Our target is a peroxiredoxin from Nitrososphaerota: MTEIGSTLPSFELPDADGKLVDISKFKGKNIVLVFYPAAFTGVCKTELCYFRDSLSKLSEANAEVIGISVDYPFSVKEFATSNDIKFLLLCDYTKTIINKFNLEFSNFLDLPGYTVAKRSVLIVDKEGIIKYKWVADNPGQEPDYSEVLSKVSSMQ

We start from this 64-residue minibinder: GREEMERELAEIRERIRRLKDPRDRFELIEEYYKIQGMINSGRASEEEVRRAIRKLRRELRKAE

The two are predicted to dock like this:
Amino acid sequence: MTEIGSTLPSFELPDADGKLVDISKFKGKNIVLVFYPAAFTGVCKTELCYFRDSLSKLSEANAEVIGISVDYPFSVKEFATSNDIKFLLLCDYTKTIINKFNLEFSNFLDLPGYTVAKRSVLIVDKEGIIKYKWVADNPGQEPDYSEVLSKVSSMQ
Amino acid sequence: GREEMERELAEIRERIRRLKDPRDRFELIEEYYKIQGMINSGRASEEEVRRAIRKLRRELRKAE
Repeated sequence: MTEIGSTLPSFELPDADGKLVDISKFKGKNIVLVFYPAAFTGVCKTELCYFRDSLSKLSEANAEVIGISVDYPFSVKEFATSNDIKFLLLCDYTKTIINKFNLEFSNFLDLPGYTVAKRSVLIVDKEGIIKYKWVADNPGQEPDYSEVLSKVSSMQ
Repeated sequence: GREEMERELAEIRERIRRLKDPRDRFELIEEYYKIQGMINSGRASEEEVRRAIRKLRRELRKAE
């Protein structure tokens, strides 16, 4: 479960280079987990570029940004390179994590069976406790970026 | 108001589904998602949303 007040479940996912990353390695830091439907869609580009441009403010609040989608590493690598995204992007290509977190969005782009991540933001504190959760009602809804930054800043 | 805009978007969504060119469908459905998101968030003005709907409808007519 990913309710506010719960411990973030442990998981491993490959990064854009295919290297497995264990999320528990980020204990001791605040984490902004950004789930997004698919690389190279307009809203996902806007969202991830916003977080890219906010990295200095987030670093001041001792926070890391981690993006998660169901895209596989090669596509994610190109997406990151094309948009100068330097923060970690993880690849839930089996959809195991979005299923466990109840974040599946079915039939993306009206393609039957195309399941992607619901756009969402989880903020996790240094002890691994979820302190903020936002889940979009539809793939085009963006998070409240000022609310996210404000929440992270309050957690120093 | 919002109910009127949502009815317009539902009509547009169905017309997008009937487009034969998949590239047109993907482009327009993505814009549809963006407008729906503007409405759901409540942060965009009604004027901004209506302008976006008019633009989407114009692009839809070009693709039909």

The site on the target is mostly loop. One stretch holds T41 and the helical G42 and V43. Another runs from F105, in a strand, through the greasy F108, L109 and L111 and the acidic D110. A third runs from N138 to D144. The binder meets them with its second helix, arginines from its first helix, and a loop.

Every structure and binding outcome here is a computed estimate, and none has been measured. Each mutant is built on the best binder so far, the incumbent, and compared with it.

We begin with E30L and Y33M. The binder's E30 rests on target T41, while Y33 lies against target F108, L109 and P139 and hydrogen bonds to the L109 backbone. This mutant is predicted to bind much more loosely. It has no reliable pose, perhaps because both replacements give up polar groups and methionine also lacks the ring.

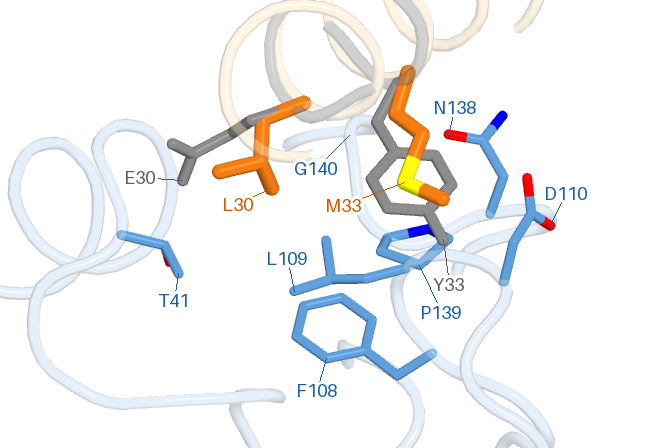
Y33M and E30L near target T41, F108, L109 and P139, with old side chains gray, new ones orange and target residues blue. Here and below, any dashes link polar atoms that lie close in one sampled model; the text goes by what most predictions agree on, which may be fewer bonds.

Next come F26Y, Y33W and R43E. F26 touches target L111, Y33 sits among F108, L109 and P139, and R43 bonds to the backbone of target E142 and P143 beside D144. Judged against the incumbent, they confer greatly diminished predicted binding. No dependable pose emerges. Tryptophan may fit poorly, and glutamate would bring negative charge to an acidic loop.

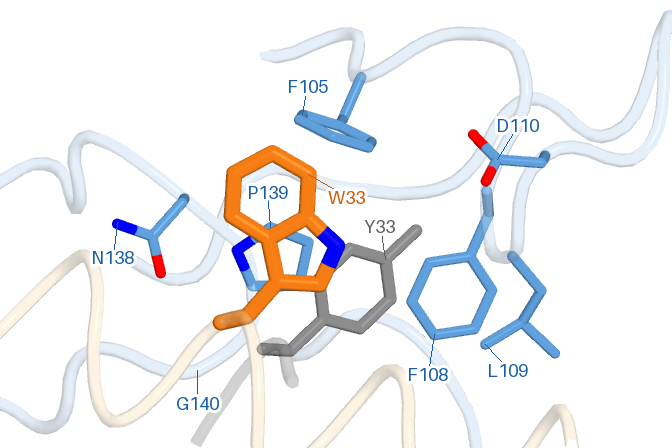
Y33W with target F105, F108, L109 and P139.

Y33Q, K34R and R43L alter the same tyrosine and loop arginine, plus a lysine that grazes target G140. Predicted affinity is reduced. The pose is uncertain, plausibly because glutamine offers little hydrophobic surface and leucine's side chain cannot hydrogen bond.

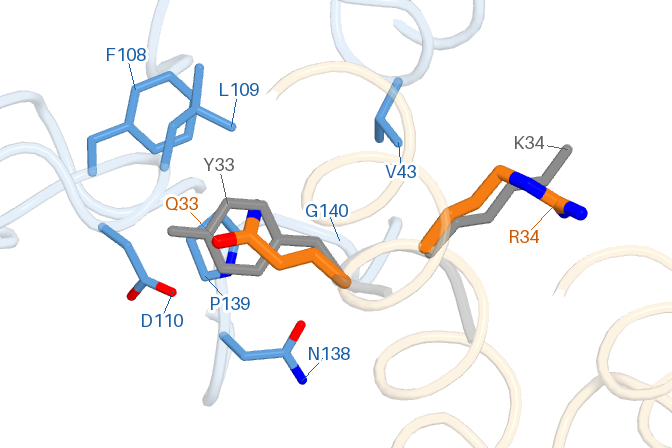
Y33Q and K34R with target V43, F108, L109 and G140.

Now take R13K, E30A, Y33K and S41R. Besides the E30 and Y33 contacts, these involve R13's salt bridge to target D110 and the binder's S41, which brushes target Q141. With them in place, the binder is expected to hold far more loosely. It finds no convincing placement, and a charged lysine among hydrophobic residues is one suspect.

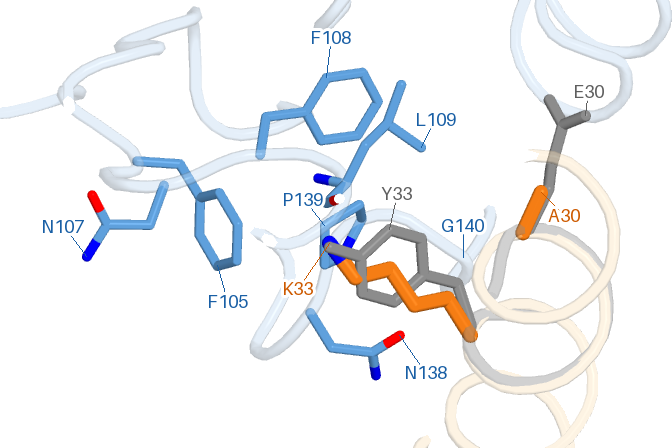
Y33K and E30A, overlaid on the earlier design's pose, near target F108, L109 and P139.

R13Q, R17E and E30Q change both arginines that pair with target D110, and the glutamate on target T41. Once they are introduced, the binder becomes a much weaker one in prediction. The pose is unresolved. Swapping attraction to D110 for repulsion could explain that.

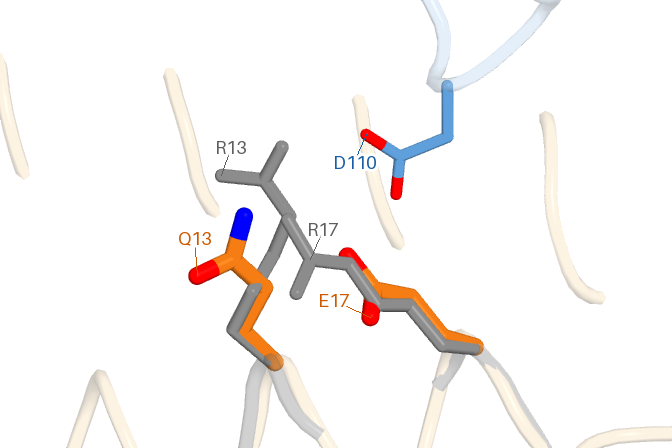
R13Q and R17E, overlaid on the earlier design's pose, beside target D110.

With Y33M, G37H and R43D we revisit the tyrosine and loop arginine, and add G37, which skims target N138, G140 and Q141. This mutant is predicted to bind far more loosely. No pose is trustworthy, though histidine may crowd the target's loop and aspartate may repel its acids.

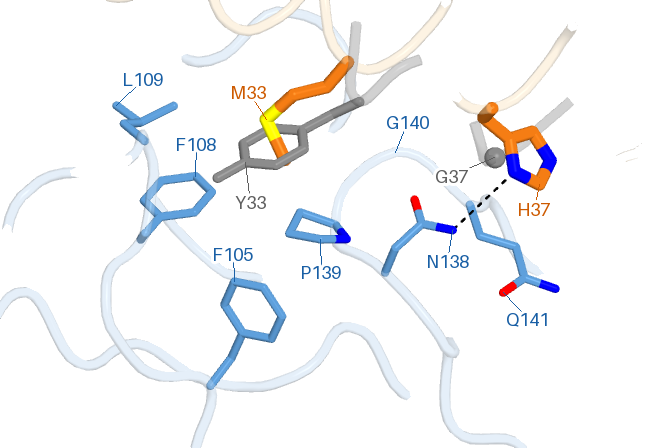
Y33M and G37H with target F108, L109, N138, G140 and Q141.

Consider F26M, I29P, E30Y and Q36M, whose original residues touch target L111, L109, T41 and N138, respectively. Against the incumbent, they confer sharply diminished computed binding. There is no firm pose to inspect, but proline is liable to disrupt the binder's second helix.

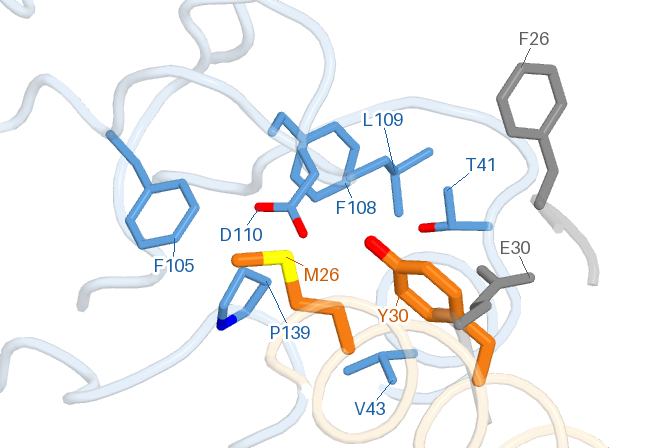
E30Y and F26M with target T41, V43, F108 and L109.

Then we have I29M and Y32R. I29 leans on target L109, and Y32 has no lasting target contact. Predicted affinity is improved, and this becomes the incumbent. M29 reaches target D110 as well as L109, and Y33 gains a backbone hydrogen bond with target N138. R32 makes no steady contact, though its charge might suit nearby D110. We cannot separate the two mutations' effects.

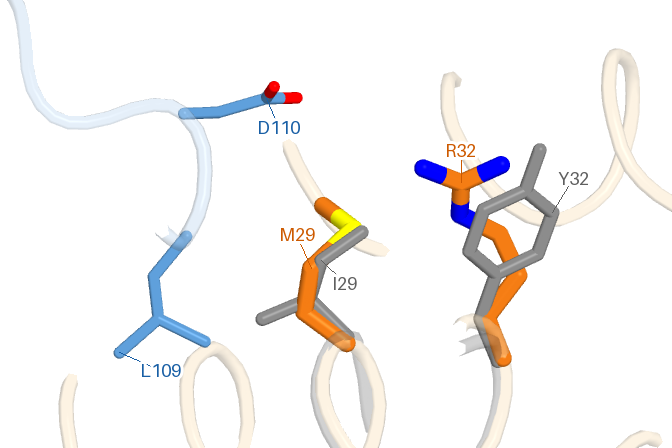
I29M and Y32R beside target L109 and D110.

On that background come D21N, M29I, Q36L and N40T. D21 has no regular target contact, M29 lies on target L109 and D110, Q36 on N138, and N40 on D137. The binder is now expected to bind more tightly, and all four carry forward. T40 still meets D137 and adds hydrogen bonds to target N138 and Q141, a plausible source of the gain. The restored I29 keeps methionine's contacts, L36 only grazes N138, and N21 remains uninvolved. The R17 salt bridge and Y33's bond with N138 lapse.

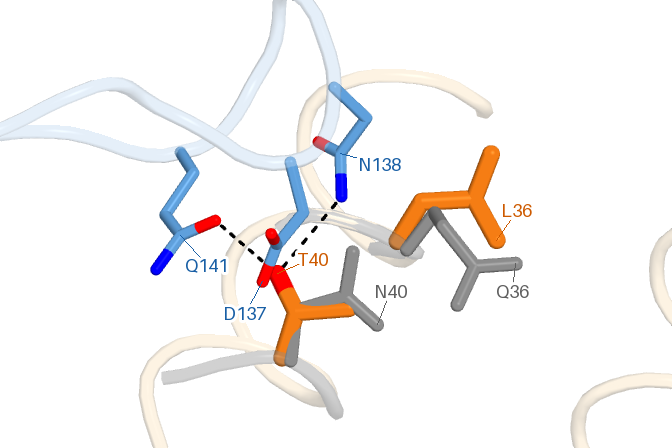
N40T and Q36L with target D137, N138 and Q141.

Next are E3A, I29T, L36Q and T40S. E3 has no steady partner, I29 covers target L109 and D110, L36 brushes N138, and T40 bonds to N138 and Q141. These make a weaker predicted binder. T29 touches only L109, and S40 loses D137 and the bond to Q141. The smaller side chains probably fit less snugly, despite a new salt bridge from R32 to target D110.

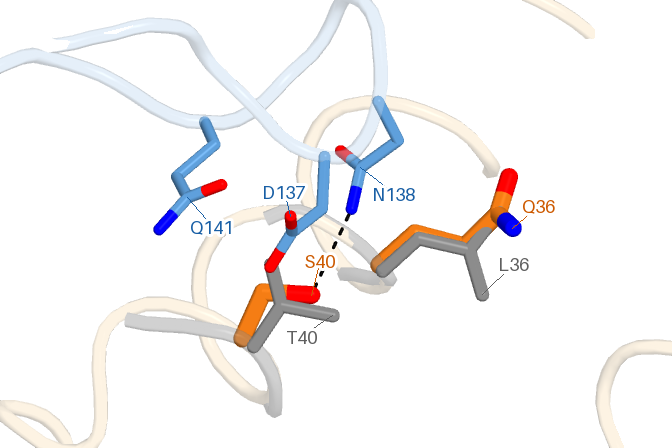
T40S and L36Q with target D137, N138 and Q141.

Now E30D, G37N and T40G. In the incumbent, E30 touches target T41 and bonds to the G42 backbone, G37's backbone bonds to target N138, and T40 engages N138 and Q141. This mutant is predicted to bind much more loosely. Its pose is unreliable; added bulk at 37 and the lost hydroxyl at 40 may both disturb the fit.

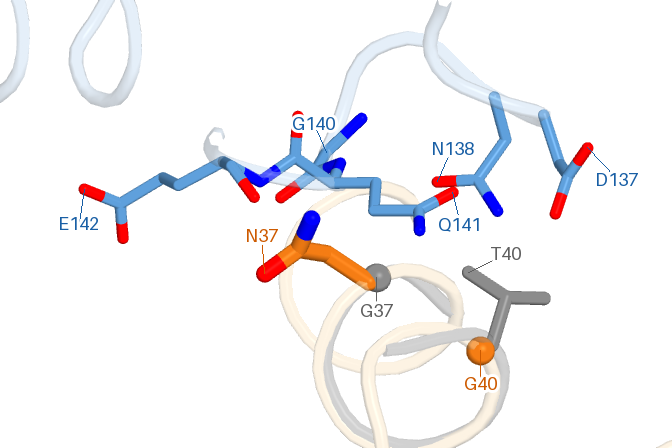
G37N and T40G, overlaid on the earlier design's pose, near target D137, N138 and Q141.

R13L, I29K, E30D and L36F replace residues that meet target D110, L109, T41 and N138, in that order. Judged against the incumbent, they confer greatly diminished predicted binding. L13 loses its salt bridge, though K29 and R17 now pair with D110. D30 keeps glutamate's contacts. F36 presses on N138, while G37's bond to N138 and T40's contact with D137 and bond to Q141 disappear, so the ring may be displacing its neighbours.

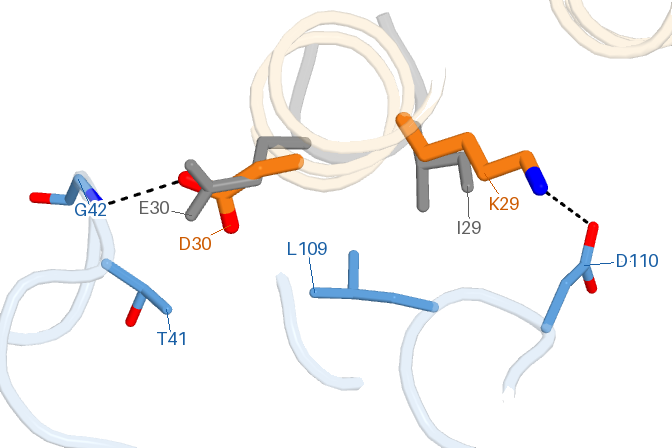
E30D and I29K with target T41, G42, L109 and D110.

We turn to R13H, E30S, K34Y and R43H. R13 pairs with target D110, E30 holds T41 and G42, K34 rests on target V43, and R43 grips the target's E142 to D144 loop. Predicted affinity is greatly reduced. H13 hydrogen bonds to D110, R17 regains its salt bridge, and Y34 stays on V43. But S30 merely brushes L109 and H43 has no stable contact, suggesting both are too short.

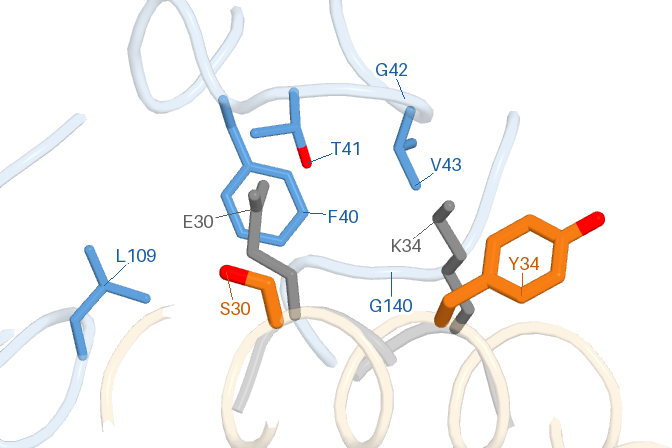
E30S and K34Y with target T41, G42, V43 and L109.

Take E27K, I29L and S41G. E27 has no consistent partner, I29 lies on target L109 and D110, and S41 grazes target Q141. The binder is expected to bind about as before, so the incumbent stays. Contacts at these positions hold, suggesting leucine can stand in for isoleucine. Elsewhere, R17 recovers its salt bridge and F26 slips off target L111.

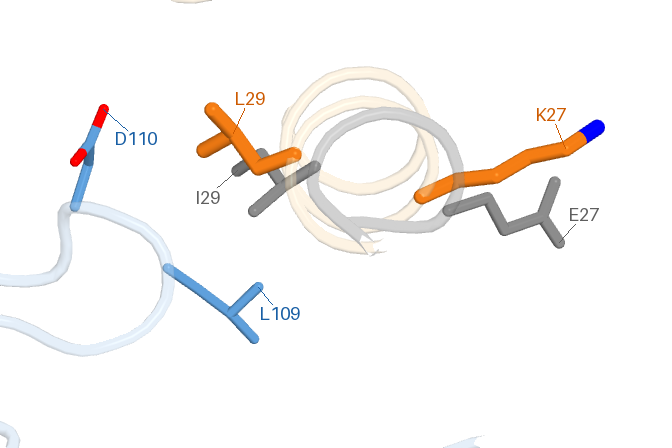
I29L and E27K near target L109 and D110.

F26W and E30Y change the residue on target L109 and L111 and the one on target T41 and G42. Once they are introduced, we have a far weaker predicted binder. Y30 actually gains contacts, including a hydrogen bond to T41 and packing against V43. However, W26 leaves L109, and R43 loses D144 and its bond to P143. The larger rings may shift the binder at the expense of its loop contacts.

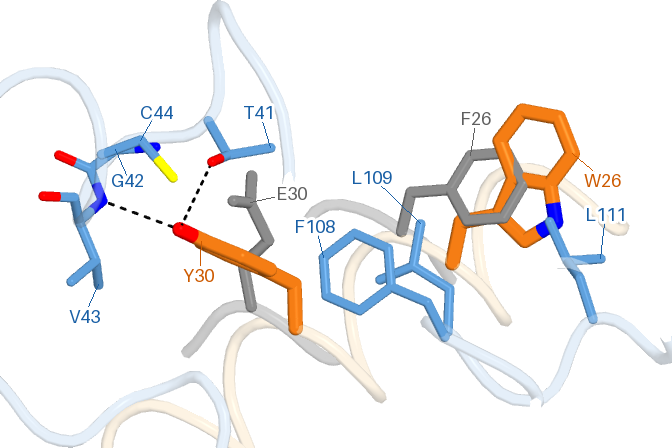
E30Y and F26W with target T41, G42, V43, L109 and L111.

Then come R17N, F26R and Y33R. R17 lightly touches target D110, while both rings lie against the hydrophobic patch around target L109. This mutant is predicted to bind far more loosely. No credible pose appears, probably because charged side chains suit that patch poorly.

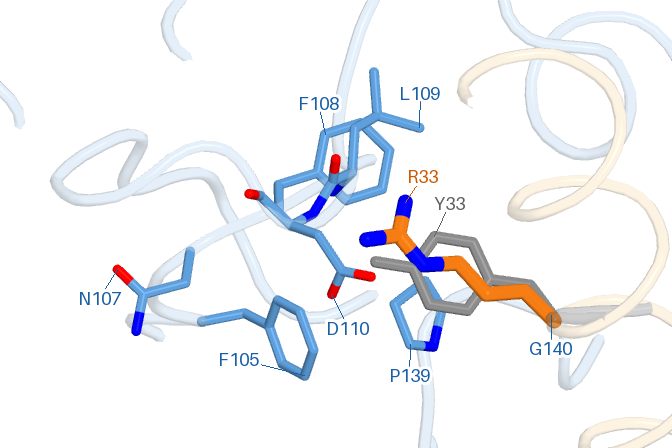
Y33R, overlaid on the earlier design's pose, near target F108, L109 and P139.

Now E4S, F26I and E30D. E4 has no steady target contact, F26 covers target L109 and L111, and E30 holds target T41 and G42. Together they confer improved predicted binding, giving a new incumbent. I26 keeps both leucines, D30 keeps its contacts and adds L109, and L36 settles onto target N138, although T40 leaves D137. The compact pair may let the helix sit closer. E30D also appeared in much weaker predicted binders, so its company evidently matters.

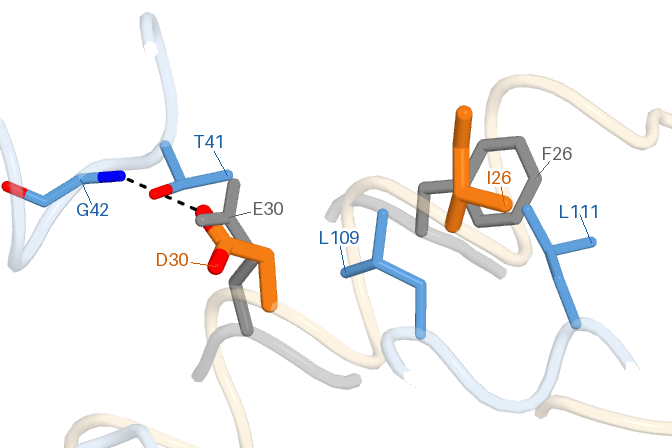
E30D and F26I with target T41, G42, L109 and L111.

From there we try I29L, D30A and L36I. I29 touches target L109 and D110, D30 touches T41 and L109 and bonds to G42, and L36 rests on N138. Predicted affinity is reduced. L29 and I36 preserve their contacts, but A30 only skims L109, making the lost carboxylate the likeliest cause.

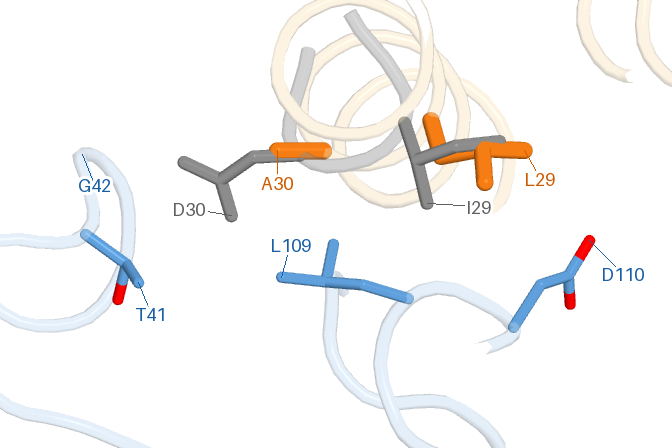
I29L and D30A with target T41, G42, L109 and D110.

The best design overall carries E4S, D21N, F26I, E30D, Y32R, Q36L and N40T. It has a confidently modelled interface and is predicted to bind far better than the start: GRESMERELAEIRERIRRLKNPRDRIELIDERYKILGMITSGRASEEEVRRAIRKLRRELRKAE

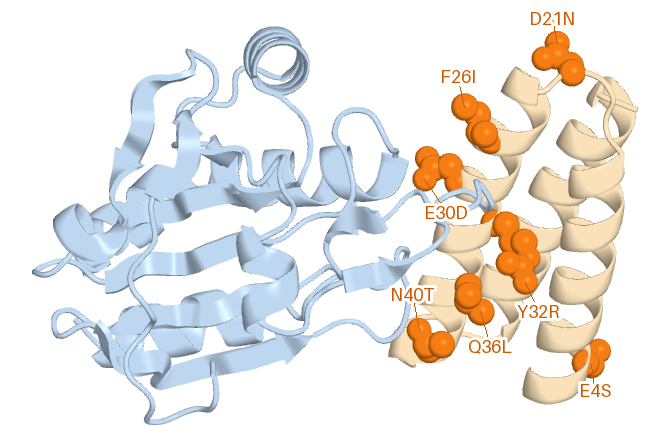
The whole final complex, with the target pale blue, the binder pale orange and side chains that differ from the start as orange spheres.

So what does this target want? Mutations always came in groups, so these are inferences. The predictions favor a hydrophobic face against target F108, L109, L111 and P139, made of isoleucine at binder position 26, isoleucine or a similar residue at 29, and tyrosine at 33. Every mutant replacing that tyrosine lost its reliable pose.

Around that face, they favor an acid at binder position 30 to bond with the target's G42 backbone, and arginines at 13 and 17 for target D110. Binder K34 covers target V43, while L36 and the hydrogen-bonding T40 meet target N138. Arginine at binder position 43 has the reach and charge for the acidic E142 to D144 loop.

They disfavor charge at binder positions 26 and 33, proline within the second helix, and acids facing the target's acids. They also argue against anything larger than glycine at 37, large rings at 30 and 36, and trimming away the polar groups at 30 and 40.